# Designing a minibinder against a gammaproteobacterial lipoprotein

The target is a lipoprotein from Gammaproteobacteria.

Target sequence: MKASVIYLLLLLGLSSQTTFSSETEYQVPPRTEDYPAPAVYKGKTAKLSLYSELARIFRTRLTAALSQEPVYAGEYVLTGWGCGSSGCYNQVLVNKRTGKVLDVVFNAYSSYDINDGSDVRVGEWMDSPQIDSRLLTTTKVENSKDDTSFIYHTNYYIVNKNKIALIKTTQDSQ

Starting binder: MRENISKSELKEFLKLIVATYVNKDDLQKEDAASFLISLLEIGNFTEEQKELVKEALRKIIGPDLTFKSIFN

Computed backbone of the complex, before any changes:
Amino acid sequence: MKASVIYLLLLLGLSSQTTFSSETEYQVPPRTEDYPAPAVYKGKTAKLSLYSELARIFRTRLTAALSQEPVYAGEYVLTGWGCGSSGCYNQVLVNKRTGKVLDVVFNAYSSYDINDGSDVRVGEWMDSPQIDSRLLTTTKVENSKDDTSFIYHTNYYIVNKNKIALIKTTQDSQ
Amino acid sequence: MRENISKSELKEFLKLIVATYVNKDDLQKEDAASFLISLLEIGNFTEEQKELVKEALRKIIGPDLTFKSIFN
Repeated sequence: MKASVIYLLLLLGLSSQTTFSSETEYQVPPRTEDYPAPAVYKGKTAKLSLYSELARIFRTRLTAALSQEPVYAGEYVLTGWGCGSSGCYNQVLVNKRTGKVLDVVFNAYSSYDINDGSDVRVGEWMDSPQIDSRLLTTTKVENSKDDTSFIYHTNYYIVNKNKIALIKTTQDSQ
Repeated sequence: MRENISKSELKEFLKLIVATYVNKDDLQKEDAASFLISLLEIGNFTEEQKELVKEALRKIIGPDLTFKSIFN
């Protein structure tokens, strides 16, 4: 069997897969199993790192939160607290192994639909963070430009080396 | 905060918040900080009004806050 024939067959195989992957990825949301996390951290709890202003402002409650067990991506504890009004709530992640806060706050609060007076949660919050995945999914709800309705998004983030990146946003119809 | 609040009204409100919390314990100060940060996020304030809120945060938490990447 000639080396030229093997080389040609490998090139053809790669072409076919690339085409299908492209279309499928556009139409399919990111999947939790595609972003595996490290093993669950069971070591000693690190001291809170004060490298960011978020950690310095909230040092007391973030230090206390580090005693909890990880719930996200192997090593992150989740904590939250109110913000002084109508169901206002913040969510923050802290790495138990390193003591480093993930430098983002997910904030949401209760509002109402002016058309029927029903309660609507506005802002952004985590949807079921997974212990075994670095994918982080949120729901984000914001007012329409004319303030007559709400726009629902699903945001997909990846967390690597204590940095967060938005990789996809989808707009939900309701 | 209401969308019609004047700079003067906001300044008086923030003065009251600072006076209430500057001598509280650390967790109570963090509660005040959480509220003030929510005003920066939700309040639909001008840059001048946001600066008043940031100054209130510095008075309660500490003078060295820069707010350049506070929630990034």

All structures and binding effects described here are computed, not measured.

## Trial 1

The parent, meaning the best design so far, is initially the starting binder. Its loop residue Thr66 hydrogen-bonds to the target's Glu53, and its terminal Asn72 pairs backbones with the target's Asp103. What follows from changing threonine 66 to aspartate and asparagine 72 to glutamine?

Prediction: The variant performs about like the parent in silico and is not kept. Asp66 retains a backbone hydrogen bond but puts negative charge beside Glu53, and Gln72 finds no stable partner. New packing of the binder's Ile70 on Glu53 may compensate.

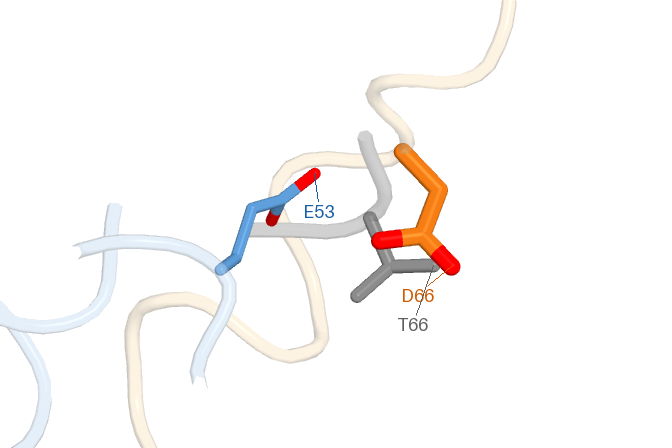
Threonine 66 to aspartate beside the target's Glu53, with the old side chain gray, the new one orange and target residues blue. Here and below, any dashes link polar atoms that lie close in one sampled model; the text goes by what most predictions agree on, which may be fewer bonds.

## Trial 2

Asp26, in the binder's second helix, rests against the target's Thr60. How does aspartate 26 to isoleucine fare?

Prediction: It is far less likely to bind, by the model, which cannot place it reliably. The parent stays. A branched hydrophobic residue may suit this spot poorly, though the lost packing alone hardly explains so large an effect.

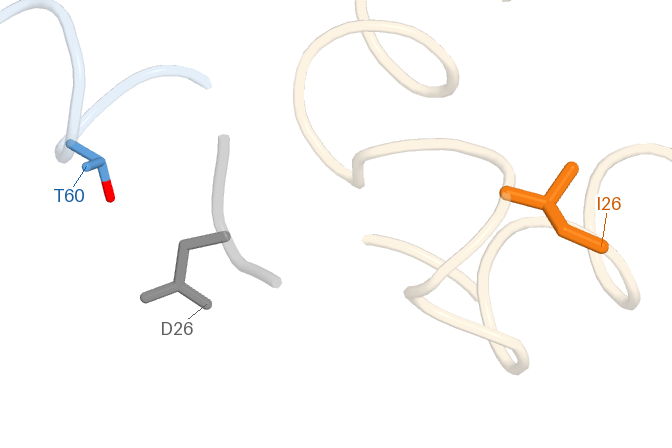
Aspartate 26 to isoleucine, overlaid on the parent's pose near the target's Thr60.

## Trial 3

In the same helix, Ser34 packs on the target's Phe58 and Cys83 and hydrogen-bonds to Trp81, Asn90 and the Gly82 backbone. Ser38 only grazes the target's Cys83 and Cys88. What happens with serine 34 to alanine and serine 38 to glutamine?

Prediction: The pair outperforms the parent in silico and is carried forward. Ala34 gives up the hydrogen bonds but keeps the packing, while the longer Gln38 lies against both cysteines and hydrogen-bonds to the target's Asn107. Glutamine's reach and alanine's preference for helices could both help, but their effects are not separated.

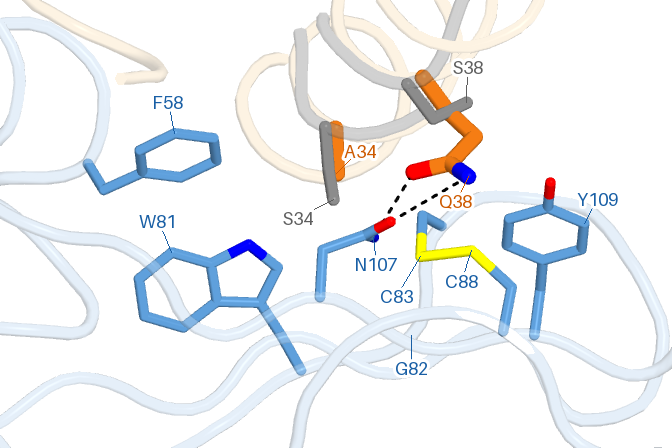
Serine 34 to alanine and serine 38 to glutamine, with the target's Phe58, Trp81, Cys83, Cys88 and Asn107.

## Trial 4

Also in helix 2, Phe35 lies on the target's Gly84, and Ile37 on its Ile57 and Phe58. What comes of phenylalanine 35 to arginine together with isoleucine 37 to asparagine?

Prediction: This variant badly underperforms in silico, has no dependable pose and is dropped. Both substitutions replace hydrophobic side chains with polar ones, which probably weakens the helix's packing on the target. Either could be responsible.

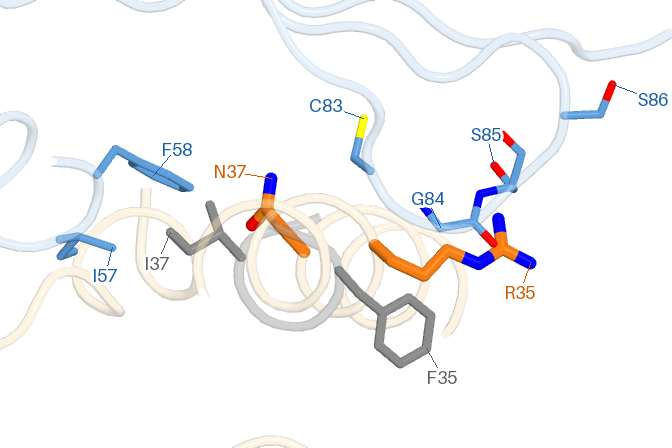
Phenylalanine 35 to arginine and isoleucine 37 to asparagine, overlaid on the parent's pose by the target's Ile57, Phe58 and Gly84.

## Trial 5

The binder's Glu30, in helix 2, packs against the target's Phe58, Thr60 and Arg61. It hydrogen-bonds to Thr60 and the backbone from Arg59 to Arg61, and forms a salt bridge with Arg61. What does glutamate 30 to isoleucine do?

Prediction: By the model, binding becomes much less likely, with no settled placement, so glutamate stays. Isoleucine's side chain can neither accept hydrogen bonds nor pair with arginine, which probably leaves these target groups without a partner.

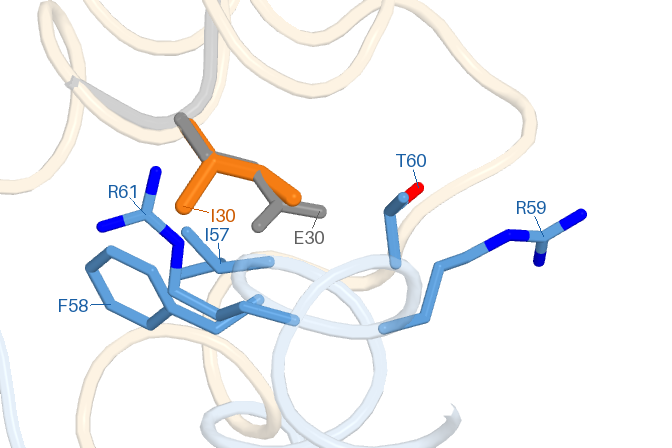
Glutamate 30 to isoleucine, overlaid on the parent's pose beside the target's Phe58 through Arg61.

## Trial 6

A helical turn before Glu30, the binder's Leu27 packs on the target's Thr60 and Arg61, and its backbone hydrogen-bonds to Arg61. How does leucine 27 to tyrosine fare alongside glutamate 30 to methionine?

Prediction: The variant falls far short of the parent in silico and is discarded, its position on the target uncertain. Methionine has roughly glutamate's reach but no carboxylate to sustain the polar network. That loss could suffice, so tyrosine's own effect is unknown.

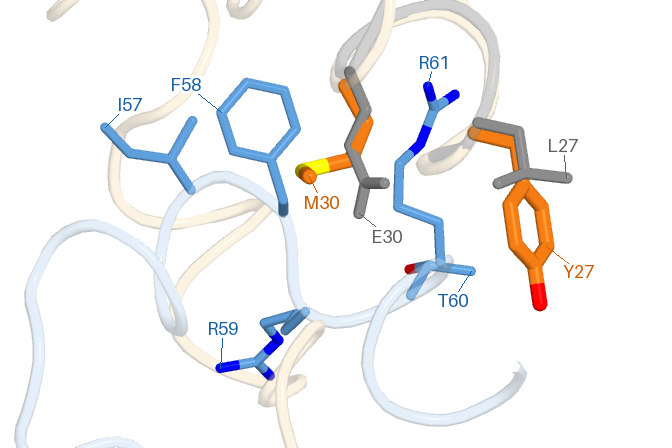
Leucine 27 to tyrosine and glutamate 30 to methionine, overlaid on the parent's pose near the target's Phe58, Thr60 and Arg61.

## Trial 7

Leu65, in the loop after the binder's third helix, touches the target's Glu53 and Ile57. What is the effect of leucine 65 to tyrosine?

Prediction: This design is more likely to bind, by the model, and becomes the parent. Tyr65 keeps those contacts and extends to the target's Arg56. Farther along the binder, Phe67 now packs on the target's Ile57, and Ile70 packs and pairs backbones with its Val105. The broad ring probably covers more of the target helix and helps seat the binder's tail.

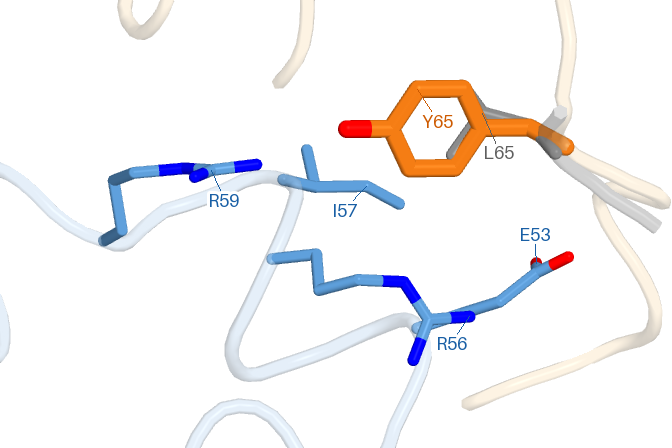
Leucine 65 to tyrosine, with the target's Glu53, Arg56 and Ile57.

## Trial 8

Near the end of that tail, Phe71 lies against the target's Val105 and Asn107. Does phenylalanine 71 to tyrosine make a difference?

Prediction: The two designs are about level in silico, and the parent remains. Tyr71 preserves the packing and adds a hydrogen bond to Asn107. Such a bond may gain little because both partners must give up water to form it.

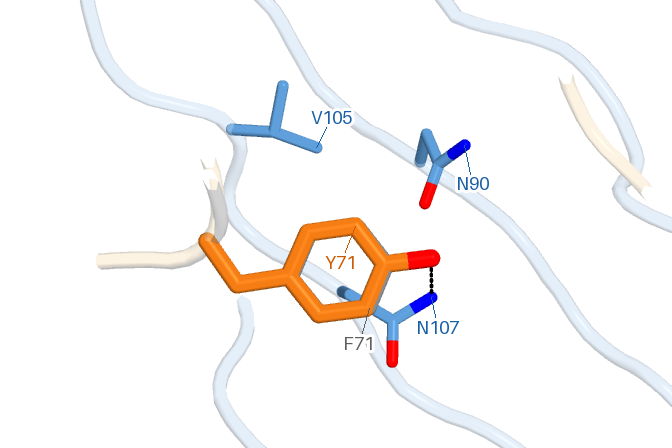
Phenylalanine 71 to tyrosine, with the target's Val105 and Asn107.

## Trial 9

In the current parent, Phe35 of helix 2 covers the target's Cys83 and Gly84. What about phenylalanine 35 to tryptophan?

Prediction: The model finds it about as likely to bind, so phenylalanine stays. Trp35 touches Gly84 but no longer Cys83. This loop seems to accept either aromatic residue, with no benefit from the larger ring.

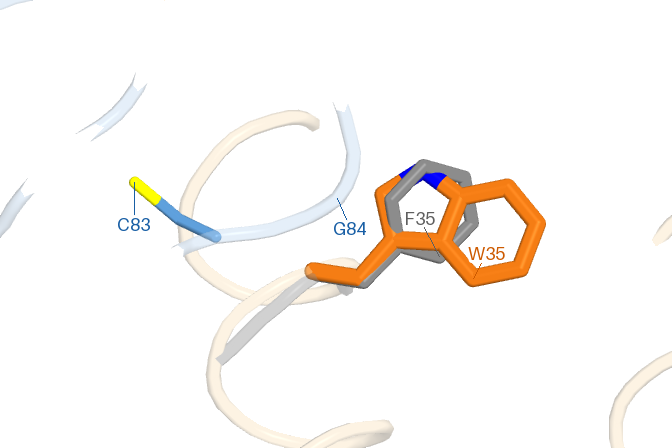
Phenylalanine 35 to tryptophan, with the target's Cys83 and Gly84.

## Trial 10

The binder's Glu30 engages both the backbone of the target's Arg59 to Arg61 and the charge of Arg61. How does glutamate 30 to glutamine compare?

Prediction: It underperforms by a wide margin in silico and is set aside. Gln30 still packs on the target's Phe58 and Thr60 and hydrogen-bonds to Thr60 and the Arg61 backbone, but the salt bridge and the other backbone bonds vanish. The binder's Asp26 also leaves Thr60, and Leu27 loses its hydrogen bond to Arg61. With side-chain shape nearly unchanged, the charged carboxylate appears to be what matters.

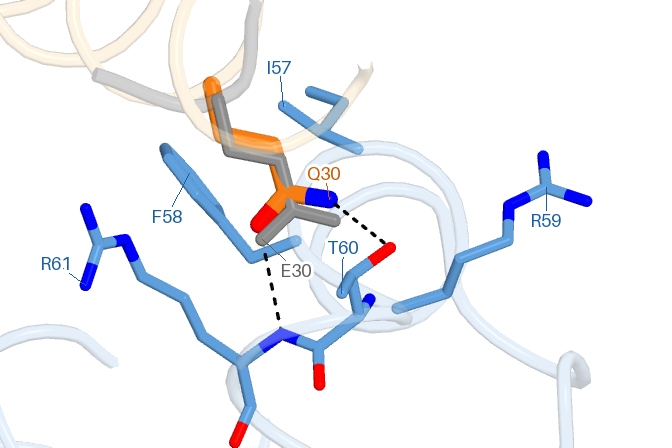
Glutamate 30 to glutamine, with the target's Phe58 through Arg61.

## Trial 11

Glu30 also packs against the target's Phe58, Thr60 and Arg61 while making its polar contacts. What results from glutamate 30 to tryptophan?

Prediction: Binding is far less likely, by the model, and no trustworthy pose emerges. The parent is retained. A large ring offers packing surface, but presumably cannot stand in for the carboxylate and may crowd the site.

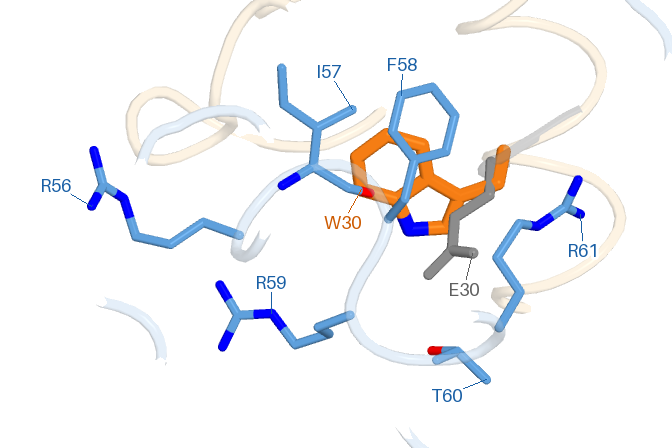
Glutamate 30 to tryptophan, overlaid on the parent's pose by the target's Phe58 through Arg61.

## Trial 12

Asp31, in helix 2, forms a salt bridge with the target's Arg61. The binder's Asn72 now packs on the target's Val104 and Phe106, pairs backbones with Val105, and hydrogen-bonds to Glu124 and Tyr157. What follows from aspartate 31 to arginine with asparagine 72 to histidine?

Prediction: The pair underperforms in silico and is not adopted. Arg31 brings positive charge close to Arg61, and the binder's Asp26 comes off the target's Thr60. His72 keeps the backbone pairing and packs on Val104, Phe106 and Tyr157, but loses the bonds to Glu124 and Tyr157. Repulsion, lost bonds or both could be the cause.

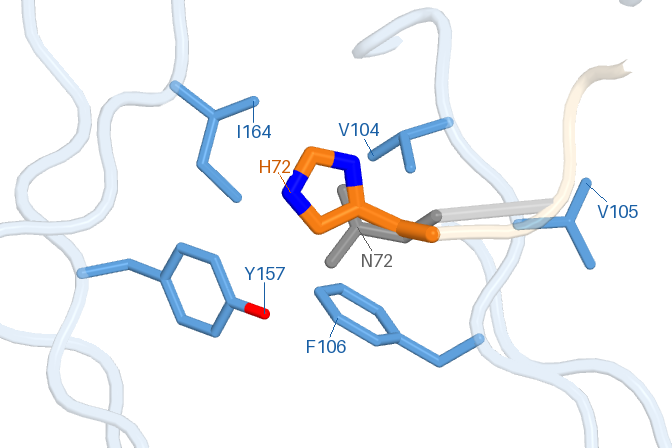
Asparagine 72 to histidine, with the parent overlaid on the variant's pose near the target's Val104, Val105, Phe106 and Tyr157.

## Trial 13

In the binder's tail, Phe67 packs on the target's Ile57 and makes a backbone hydrogen bond to Glu53. How does phenylalanine 67 to histidine fare?

Prediction: By the model it is less likely to bind, so the parent stands. His67 leaves Ile57 and only brushes Glu53. The binder's Lys68 takes over the backbone bond and Ile70 meets the target's Leu54, while Tyr65 loses the target's Arg56. The smaller, more polar ring probably suits Ile57 less well, letting the tail rearrange.

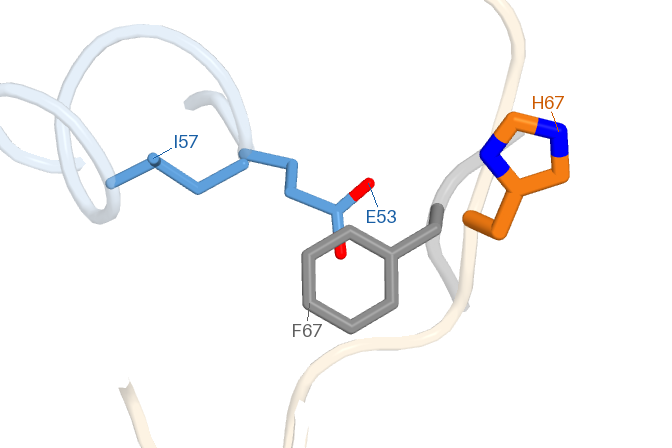
Phenylalanine 67 to histidine, with the target's Glu53 and Ile57.

## Trial 14

The tail's Ile70 packs and pairs backbones with the target's Val105, while Phe71 touches Val105 and Asn107. What happens with isoleucine 70 to valine and phenylalanine 71 to tyrosine?

Prediction: Little changes in silico, and neither substitution is kept. Val70 preserves isoleucine's contacts, and Tyr71 again hydrogen-bonds to Asn107. Since tyrosine alone makes little difference, isoleucine's extra carbon seems dispensable.

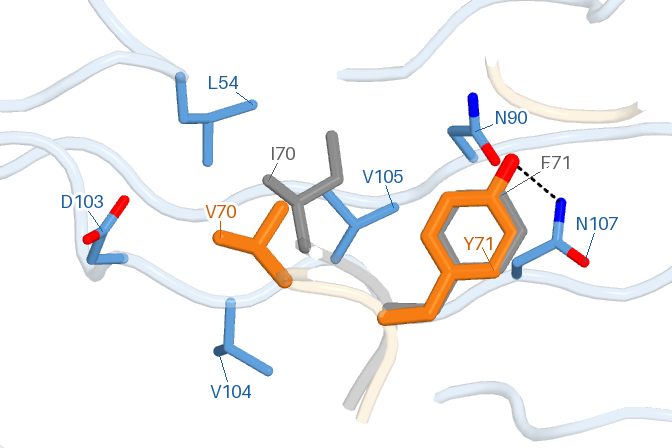
Isoleucine 70 to valine and phenylalanine 71 to tyrosine, with the target's Val105 and Asn107.

## Trial 15

Along helix 2, Glu30 reaches the target's Phe58 through Arg61, and Ile42 packs on its Tyr109. What comes of glutamate 30 to aspartate plus isoleucine 42 to threonine?

Prediction: The variant is much less likely to bind, by the model, and is dropped without a reliable pose. Aspartate keeps the charge but may be too short for the same bonds, while threonine offers Tyr109 less hydrophobic surface. The two effects cannot be told apart.

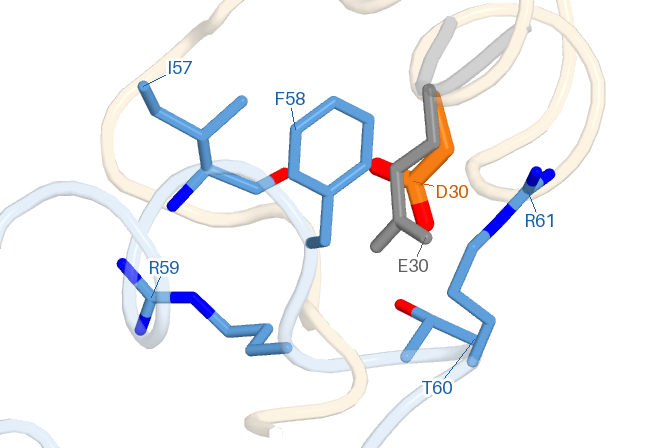
Glutamate 30 to aspartate, overlaid on the parent's pose beside the target's Phe58 through Arg61.

## Trial 16

One turn beyond Glu30 and its salt bridge to the target's Arg61, the binder's Ala34 sits against the target's Phe58 and Cys83. What does glutamate 30 to glutamine do when joined by alanine 34 to arginine?

Prediction: In silico the combination greatly underperforms, and it is not kept. Glutamine alone causes a large drop but still yields a pose, whereas this variant cannot be placed with confidence. Arginine may therefore add crowding at position 34.

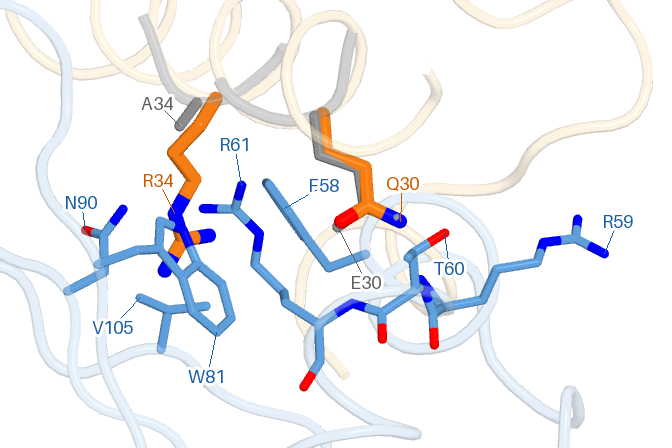
Glutamate 30 to glutamine and alanine 34 to arginine, overlaid on the parent's pose near the target's Phe58, Arg61, Trp81 and Asn90.

## Trial 17

The binder's Ala34 packs on the target's Phe58 and Cys83, and its Phe67 contacts the target's Ile57 and Glu53. How do alanine 34 to leucine and phenylalanine 67 to serine fare together?

Prediction: They make binding far less likely, by the model, and the parent remains. Leu34 additionally reaches the target's Trp81, Ser67 scarcely meets Glu53, and the binder shifts. Its Phe35, Ile37 and Gln38 lose the target's Cys83, Phe58 and Cys88, respectively. Leucine may wedge the helix away while serine loosens the tail.

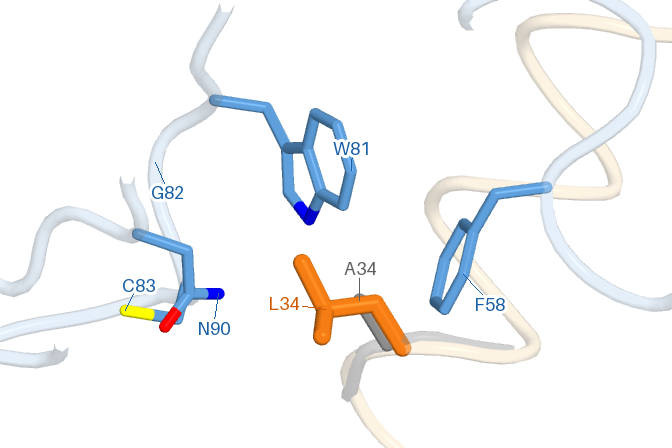
Alanine 34 to leucine, with the parent overlaid on the variant's pose by the target's Phe58, Trp81 and Cys83.

## What this target wants from a binder

The best design comes from trial 7 and carries serine 34 to alanine, serine 38 to glutamine and leucine 65 to tyrosine. It far outperforms the starting binder in silico, with a confidently predicted interface.

Final binder: MRENISKSELKEFLKLIVATYVNKDDLQKEDAAAFLIQLLEIGNFTEEQKELVKEALRKIIGPDYTFKSIFN

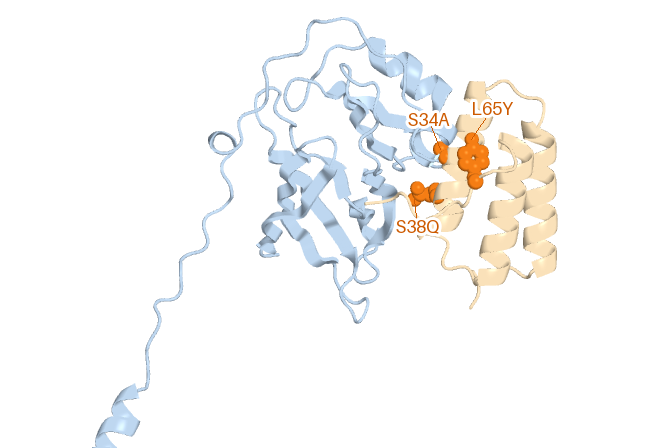
The final complex, with the target pale blue, the binder pale orange and side chains that differ from the start as orange spheres.

The predictions favor glutamate at binder position 30 above all, its carboxylate meeting the target's Arg61 and nearby backbone. Asp26, Leu27 and the acidic Asp31 support this site. Further along the helix, they favor a small residue at 34 together with glutamine at 38, an aromatic at 35, and hydrophobic residues at 37 and 42, although most of this evidence comes from paired substitutions.

In the tail, they favor Tyr65 and Phe67 against the target's Ile57, backbone pairing with its Val105, and retaining Asn72. Valine at 70 and tyrosine at 71 are tolerated.

The predictions argue against replacing Glu30, isoleucine at 26 and histidine at 67. Less certainly, they disfavor bulk at 34, positive charge beside the target's Arg61, and polar residues in place of the helix's hydrophobic contacts.